# Reading a minibinder's interface with an ABC transporter ATP-binding protein

The target is an ABC transporter ATP-binding protein from Actinomycetes, possibly just one domain of it. The site spans helices, strands and loops, mixing greasy side chains with arginines and exposed backbone. The binder has 69 residues and meets it with three helices.

Target sequence: MSIDTTRGSTAPASARRAPKNRGGAALVSLRGATVRTADGRALLEVPRLDIAPGERVVITGPSGSGKSLLLSTLTGRWAAGLVFEGGRQATFTRVGFVPQRGLDALHPLAPLARQLRRVTAAGADRVAEVLVSVGLDDPAMHRRRPTELSGGQAQRAAVALAVLTDAPLILADEPTSALDHDTRDQTLRLLDEIIGEHQTLVVATHDGAVADALATRHIRVAAGSIAEVPLRRAGVRP

Starting binder: DDDEDESEESLFELYVKLQRAYFFGFSPSGLTPEDLEALIDFLKKHGSNSSFQSFMIRVLENLKDDDDD

The two are predicted to dock like this:
């Protein structure tokens, strides 16, 4: 059936179709964008990239290739010592971010719910609701410091923080890739399930299986350059 | 009455200002040179090389440089 499926094929309900509206206003646009070190060495070059609202973008590539720099450039928030040149236009100021280790998103010594309320300005009931939704059901956990959580619990707390921003753009940078592939996959599925269809998720990862499961778009980064990769939706997946 | 509890509370509120700068695009304000130094030291001790934490250090270093006048 592979030949006949290109026109009328029906995909599974929840991940069937990418949004097709790339002709509408982009959430973020890059034009002739370059990230350099302070001494001028180019680390990332992006001639043209448009990301629309609602996309699920997966960014792959080897370690050190520029994936995190691409995430930084999409958010407009660059690390110390980096210089951006070129065109960047975005329709947002808020971002959500899930780092590789969930503890890196959190103040290690402050009670979890307190810091979430303070950072996001969300009410206590909303914070508790989101913490439960990410699987931190026990109210006693909401009063713990992040250093008192397991790595998986800290990752779920970092997801809660990202969700509570209500940001149009949410990014995940290789979440828990070194330790536990189940925790990584759960984190990404949790984000995709909780955020709205008009919110955009961008994930940097080494794992191509995430691209197959979640992506509306797949970008590969190598040696500071980007290329769009076709999605794998052939007859292997009817 | 515990000075170290007050210092921890002050450092927490500074950390919140920086997280809000990252997530919401706000400019942090009301930071003294002592606050900047304490928070930079805290981040270097407890942080990683994530783009998130490196961004926070960049914000602090820019504020410190502006205060050198």
């Amino acid at each position: 059936m592979s030949i006949d499926t290109t026109r009328g094929s029906t995909a599974p309900a929840s991940a069937r179709r990418a949004p097709k509206n790339r002709g509408g206003a982009a959430l973020v646009s890059l034009r002739g964008a370059t990230v350099r070190t302070a001494d001028g060495r180019a680390l990332l070059e992006v001639p043209r990239l448009d990301i629309a609202p609602g996309e699920r973008v997966v960014i792959t590539g080897p370690s050190g290739s520029g994936k995190s720099l691409l995430l930084s450039t999409l958010t407009g928030r660059w690390a110390a010592g980096l210089v951006f040149e070129g065109g960047r236009q975005a329709t947002f100021t808020r971002v959500g971010f899930v780092p590789q280790r969930g503890l890196d998103a959190l103040h290690p010594l402050a009670p979890l719910a307190r810091q979430l309320r303070r950072v996001t300005a969300a009410g206590a009931d909303r914070v508790a609701e989101v913490l439960v939704s990410v699987g931190l059901d026990d109210p006693a956990m909401h009063r713990r410091r992040p250093t008192e959580l397991s790595g998986g619990q800290a990752q779920r707390a970092a997801v809660a923080l990202a969700v509570l921003t209500d940001a149009p753009l949410i990014l995940a940078d290789e979440p828990t890739s070194a330790l536990d592939h189940d925790t990584r996959d759960q984190t990404l599925r949790l984000l995709d399930e909780i955020i709205g269809e008009h919110q955009t998720l961008v994930v940097a990862t080494h794992d191509g299986a995430v691209a197959d499961a979640l992506a509306t778009r797949h970008i590969r980064v190598a040696a500071g350059s980007i290329a769009e990769v076709p999605l794998r939706r052939a007859g292997v997946r009817p | 009455d515990d000075d170290e509890d007050e210092s921890e509370e002050s450092l927490f509120e500074l950390y919140v200002k920086l997280q809000r700068a990252y997530f919401f695009g706000f400019s942090p304000s009301g930071l003294t040179p002592e606050d900047l130094e304490a928070l930079i030291d805290f981040l270097k001790k407890h942080g990683s090389n994530s783009s998130f934490q490196s961004f926070m250090i960049r914000v602090l270093e820019n504020l410190k440089d502006d205060d050198d006048d």

All structures and outcomes here are computed predictions, untested by experiment. Each step mutates the working design, the best binder so far, and is compared with it.

## Step 1

Does p.Glu9Lys+p.Gln19Leu+p.Phe24Ile retain, exceed or fall short of the working design's predicted binding? It falls short.

All three mutations lie in helix 1. Lys9 gives up the salt bridge to the target's Arg114, leucine cannot make Gln19's hydrogen bond to the target's Ala105 backbone, and Ile24 keeps target Arg94 but loses Thr120. Any of these losses could matter.

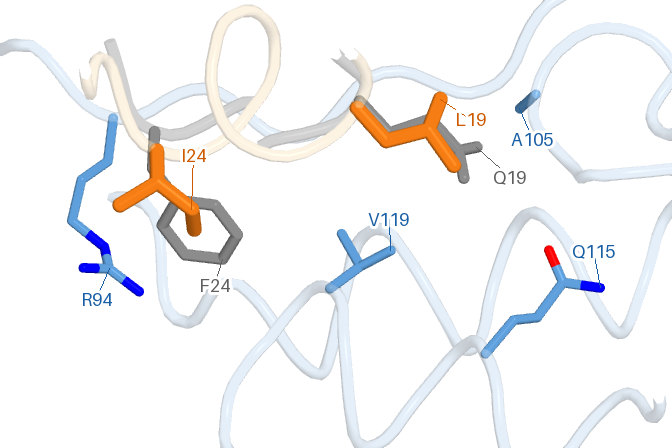
Mutations p.Phe24Ile+p.Gln19Leu near target Arg94, Ala105 and Val119, with the old binder laid onto the new pose, old side chains gray, new ones orange and target residues blue. The close-ups each come from a single predicted structure, whose polar contacts are dashed; the text counts only contacts that most of the models share.

## Step 2

Is it correct to say that p.Tyr15Ser+p.Ser48Asn+p.Arg58Tyr outperforms the working design? No, it is predicted to bind far worse.

No reliable placement emerges, so only the old contacts guide us. In helix 1, Tyr15 rests on the target's Leu106 and His107, which serine is probably too small to cover. Loop residue Ser48 hydrogen-bonds to target Asp104, and helix 3's Arg58 to the backbone of target Trp78, Ala79 and Leu82.

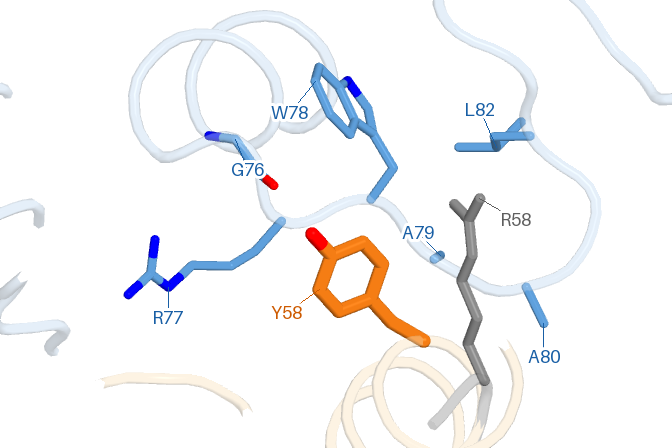
Mutation p.Arg58Tyr, laid onto the earlier design's pose, beside target Trp78, Ala79, Ala80 and Leu82.

## Step 3

Briefly, what does p.Tyr15Phe+p.Arg58Ala do to predicted binding? Very little.

Phe15 preserves the ring against the target's Leu106 and His107. Ala58 forfeits arginine's hydrogen bonds but touches target Ala79 and Ala80, suggesting those bonds are dispensable here. The working design stays.

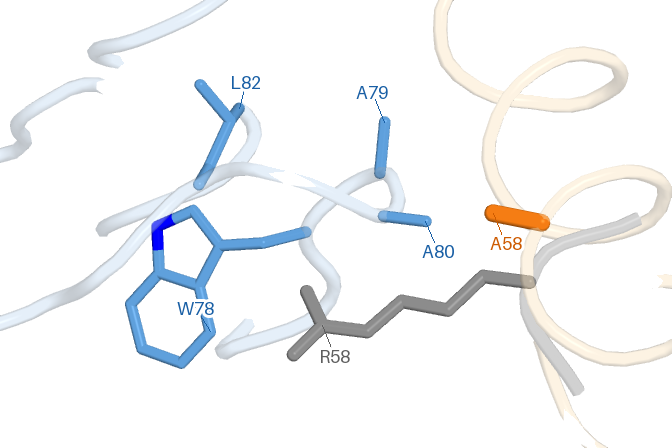
Mutation p.Arg58Ala beside target Trp78, Ala79, Ala80 and Leu82.

## Step 4

What's the verdict on p.Asn49Gly+p.Phe52Tyr? Neutral, with predicted binding about the same.

Loop position 49 makes no lasting contact either way. In helix 3, Tyr52 reaches the target's Phe97 and Asp104, where phenylalanine had no stable partner. The binder's Ser54 and Arg58 lose contacts, perhaps offsetting that gain. Neither mutation is kept.

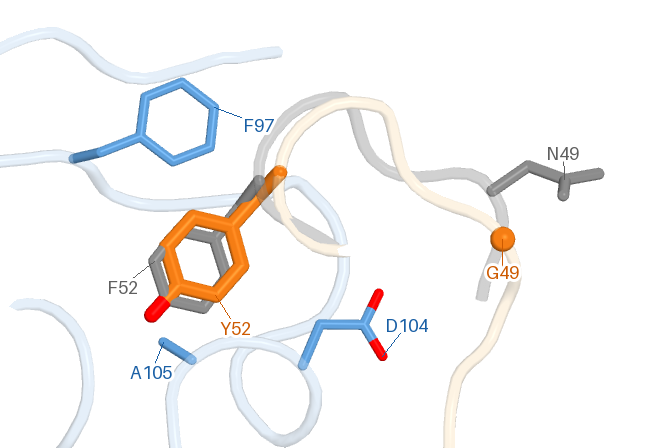
Mutations p.Phe52Tyr+p.Asn49Gly with target Phe97, Asp104 and Ala105.

## Step 5

Suppose we call p.Glu9Asp+p.Phe12Tyr+p.Gln19Glu the better binder: agree or disagree? Disagree; it is predicted to bind far worse.

These helix 1 changes look conservative, yet leave no trustworthy pose. Phe12 nestles among the target's His107, Ala110, Arg114, Gln115 and Arg118, where a hydroxyl may not fit. Asp9 shortens the reach toward target Arg114, and Glu19 lacks the amide that donates to the target's Ala105 backbone.

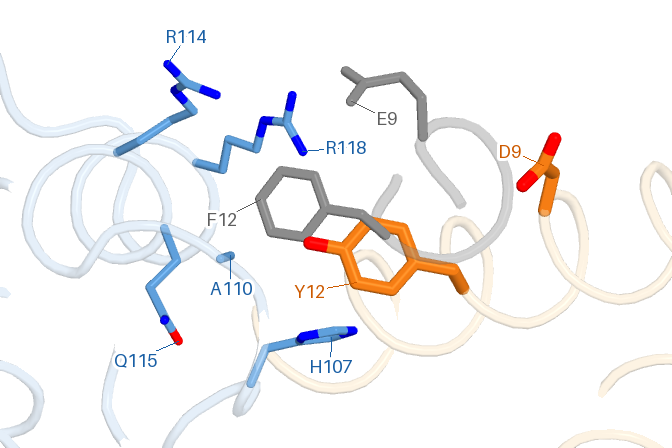
Mutations p.Phe12Tyr+p.Glu9Asp with target His107, Ala110, Arg114, Gln115 and Arg118.

## Step 6

Does p.Phe12Lys+p.Arg20Tyr match, beat or trail the working design? Its predicted binding trails far behind.

The binder's position is uncertain. Lys12 would replace a well-packed ring with positive charge beside the target's Arg114 and Arg118, a plausible repulsion. Further along helix 1, tyrosine may not reproduce Arg20's hydrogen bond to the target's Val119 backbone.

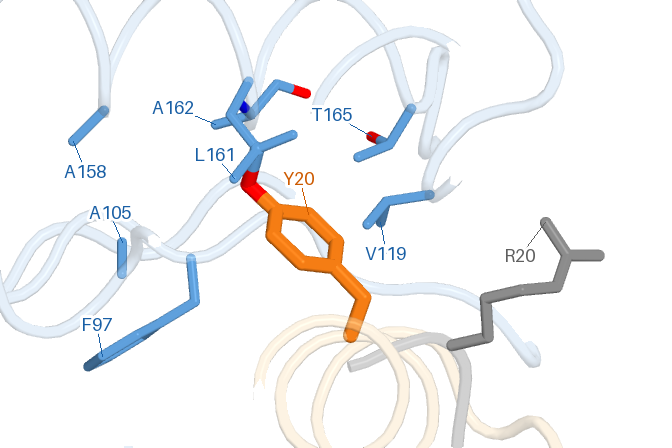
Mutation p.Arg20Tyr with target Phe97, Ala105, Val119 and Leu161.

## Step 7

Would we be right that p.Tyr22Phe+p.Ser51Met outperforms the working design? Yes, predicted binding improves.

In helix 1, Phe22 keeps tyrosine's contacts with the target's Arg77, Val95 and Phe97. In helix 3, Ser51 only grazes target Phe97, whereas the long, nonpolar Met51 lies against Leu71, Ser72 and Phe97. That added packing is the likelier explanation, though neither mutation is tried alone. Both enter the working design.

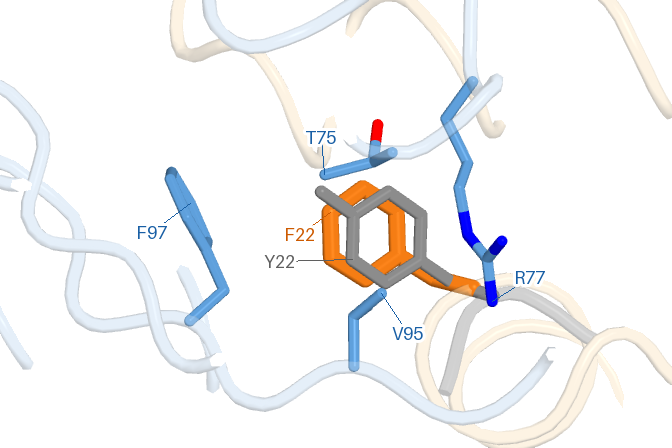
Mutation p.Tyr22Phe with target Thr75, Arg77, Val95 and Phe97.

## Step 8

In short, how does p.Tyr15Glu+p.Phe23Met affect predicted binding? It impairs it severely.

No dependable pose remains. Glu15 swaps the ring on the target's Leu106 and His107 for a charge. Also in helix 1, flexible methionine replaces Phe23, which sits against target Phe97, Leu161 and Thr165. Methionine is still greasy, so the lost ring at 15 may matter more.

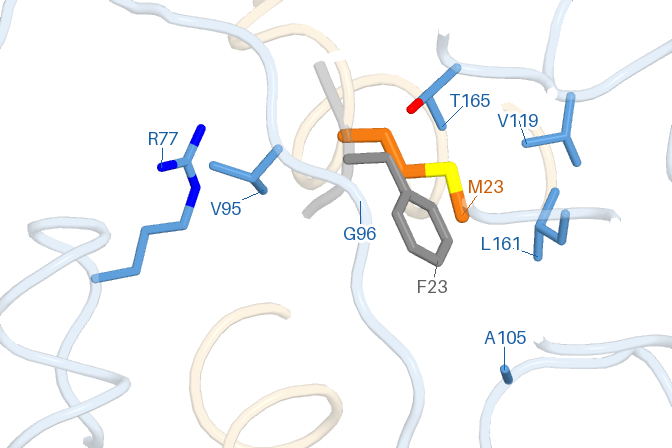
Mutation p.Phe23Met with target Val95, Leu161 and Thr165.

## Step 9

How should we judge p.Phe12Tyr+p.Met51Ser? Unfavourably, with much weaker predicted binding.

Tyr12 loses the target's His107 and Gln115, while Ser51 surrenders methionine's packing. The binder's Phe22 also slips off target Arg77 and Val95. As in step 5, tyrosine at 12 accompanies a large drop, suggesting a snug pocket, though the reversion at 51 may contribute.

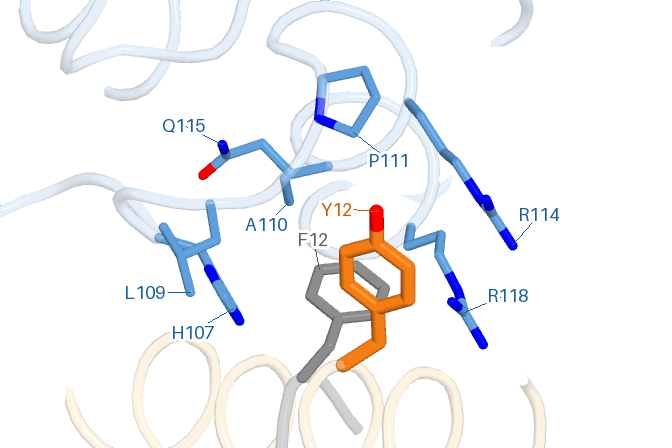
Mutation p.Phe12Tyr with target His107, Ala110, Arg114, Gln115 and Arg118.

## Step 10

Do we agree that p.Phe23Gly+p.Ser48His is the better binder? We disagree; it is predicted to bind far worse.

The model cannot place it convincingly. Glycine removes the side chain covering the target's Leu161 and Thr165 and may loosen helix 1 where its backbone pairs with target Val95. Bulkier His48 may also disturb the loop's hydrogen bond to target Asp104.

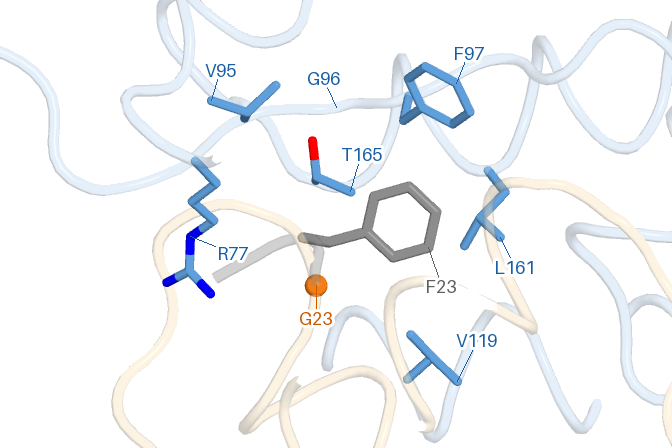
Mutation p.Phe23Gly with target Val95, Phe97, Leu161 and Thr165.

## Step 11

Does p.Phe22Lys+p.Phe23Tyr retain, exceed or fall short of the working design's predicted binding? It falls far short.

Lys22 keeps its backbone hydrogen bond to the target's Arg77 but loses the ring's packing there and on Val95 and Phe97. Tyr23 retains its contacts and adds target Gly96. This points toward position 22, although burying a hydroxyl at 23 could also cost something.

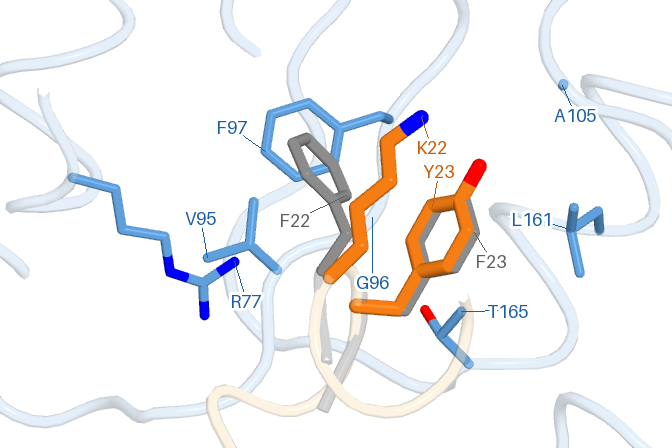
Mutations p.Phe23Tyr+p.Phe22Lys with target Arg77, Val95, Phe97 and Leu161.

## Step 12

Is it fair to say that p.Phe23Leu+p.His46Tyr+p.Phe52Tyr outperforms the working design? It is; predicted binding is stronger.

Leu23 leaves the target's Phe97 but holds Val95, Leu161 and Thr165. In helix 2, His46 touches only target Pro108; the larger Tyr46 adds Leu109 and Thr147, and its backbone bonds to Arg101. Tyr52, whose predecessor simply leans on target Phe97, hydrogen-bonds to that residue's backbone and also contacts Pro99 and Ala105. The binder's Tyr15 now bonds to the backbone of target Ala105, Leu106 and His107.

Tyr52 brought no gain in step 4, so its surroundings may matter, and no single mutation can claim the credit. All three are carried forward.

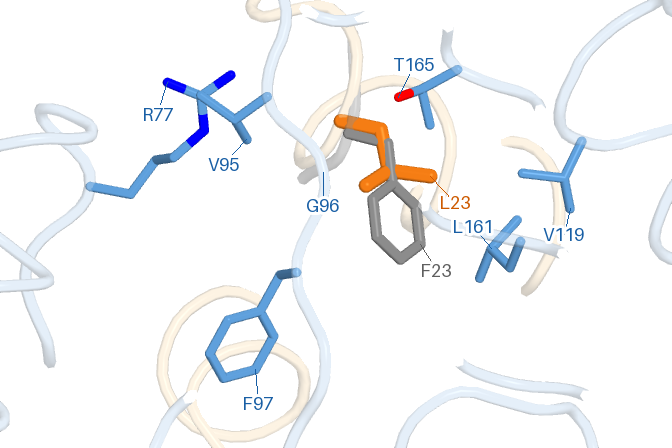
Mutation p.Phe23Leu with target Val95, Phe97, Leu161 and Thr165.

## Step 13

Briefly, what does p.Tyr15Phe+p.Asn49Gly do to predicted binding? It impairs it.

Phe15 still covers the target's Leu106 and His107 but cannot make tyrosine's hydrogen bonds. Gly49 gains a backbone bond to target Leu103, while the binder's Tyr46 loses target Arg101 and Thr147. Both mutations appeared earlier in neutral variants; the hydroxyl at 15 probably matters now that it has partners.

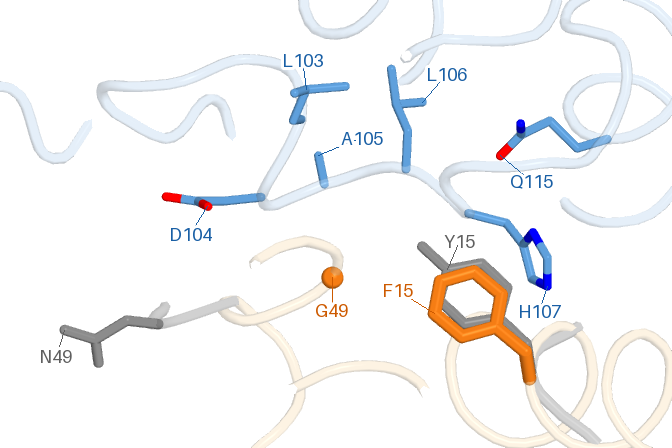
Mutations p.Tyr15Phe+p.Asn49Gly with target Leu103, Ala105, Leu106 and His107.

## Step 14

What's the verdict on p.Ser54Asn+p.Arg58Trp? Unfavourable, with far weaker predicted binding.

In helix 3, Asn54 loses serine's contact with the target's Ala79. Trp58 touches target Ala79 and Ala80 without arginine's hydrogen bonds. Since the Ala58 variant managed without those, added bulk may be the trouble; the contacts alone don't explain so large a drop.

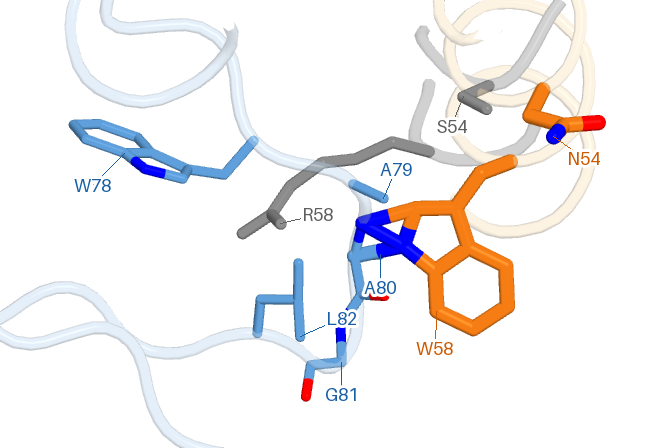
Mutations p.Arg58Trp+p.Ser54Asn beside the target loop around Ala79 and Ala80.

## Step 15

Someone claims p.Ala21Val+p.Phe24Leu+p.Ser48Asp is the better binder: do we agree? No, it is predicted to bind worse.

Helix 1's Val21, like alanine, just brushes the target's Arg77. Leu24 keeps target Arg94 but loses Thr120 and a backbone bond to Thr93, echoing Ile24 in step 1. Asp48 loses serine's faint contacts with target Arg101 and Asp104, and the latter may repel it.

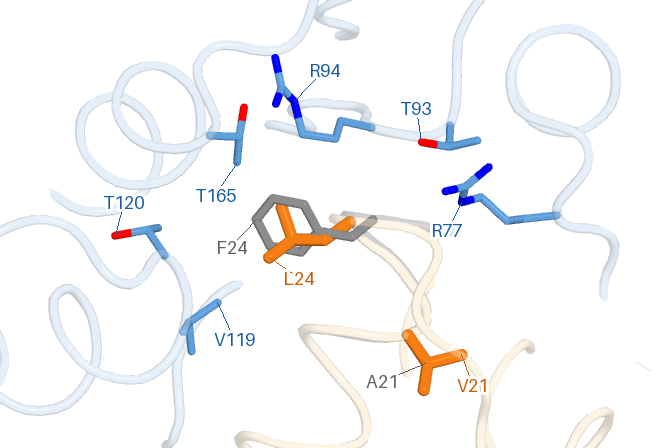
Mutations p.Phe24Leu+p.Ala21Val with target Arg77, Thr93, Arg94 and Thr120.

## Step 16

Does p.Phe42Gly+p.Tyr52Trp+p.Arg58Glu match, beat or trail the working design? Its predicted binding trails by a wide margin.

Gly42 strips helix 2 of its ring against the target's His107, Pro108 and Leu109. Trp52 still touches target Phe97 but loses the backbone hydrogen bond, along with Pro99 and Ala105. Glu58 retains only a contact with target Ala79. The damage may well be cumulative.

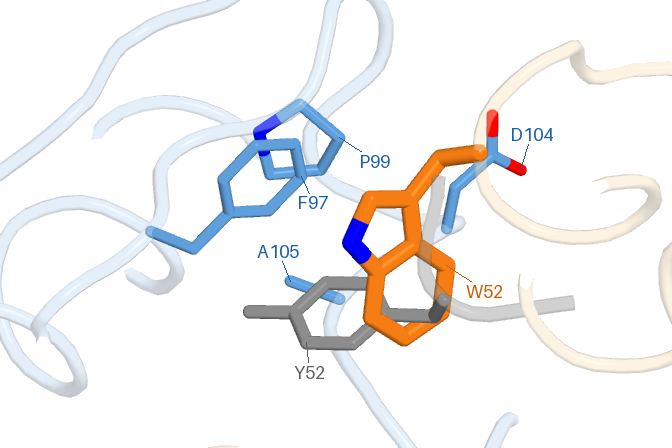
Mutation p.Tyr52Trp, with the old binder laid onto the new pose, beside target Phe97, Pro99, Asp104 and Ala105.

## What this target wants

The best design comes from step 12 and carries p.Tyr22Phe+p.Phe23Leu+p.His46Tyr+p.Ser51Met+p.Phe52Tyr. It is predicted to bind far better than the start, with a confidently modelled interface.

Final binder: DDDEDESEESLFELYVKLQRAFLFGFSPSGLTPEDLEALIDFLKKYGSNSMYQSFMIRVLENLKDDDDD

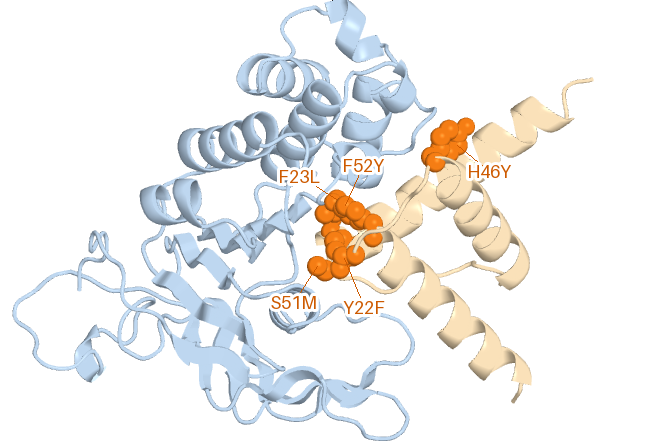
The final complex, with the target pale blue, the binder pale orange and side chains that differ from the start as orange spheres.

Because mutations always come in groups, individual preferences are inferences. On helix 1, the predictions favor phenylalanine at 12, 22 and 24, leucine at 23, and tyrosine at 15, whose hydroxyl finds the target's backbone. They retain Glu9 and Glu13 opposite target Arg114 and Arg118, with Gln19 and Arg20 as hydrogen-bond donors.

On helix 2, they favor aromatic Phe42 and Tyr46 over the target's Pro108 and Leu109. On helix 3, they favor nonpolar Met51 and hydrogen-bonding Tyr52 around target Phe97, with a small residue at 54. Arg58 stays, though alanine appears tolerable.

The predictions discourage replacing the binder's interface rings with charges or tiny residues, adding a hydroxyl at 12, shrinking 24, and placing bulky aromatics at 58.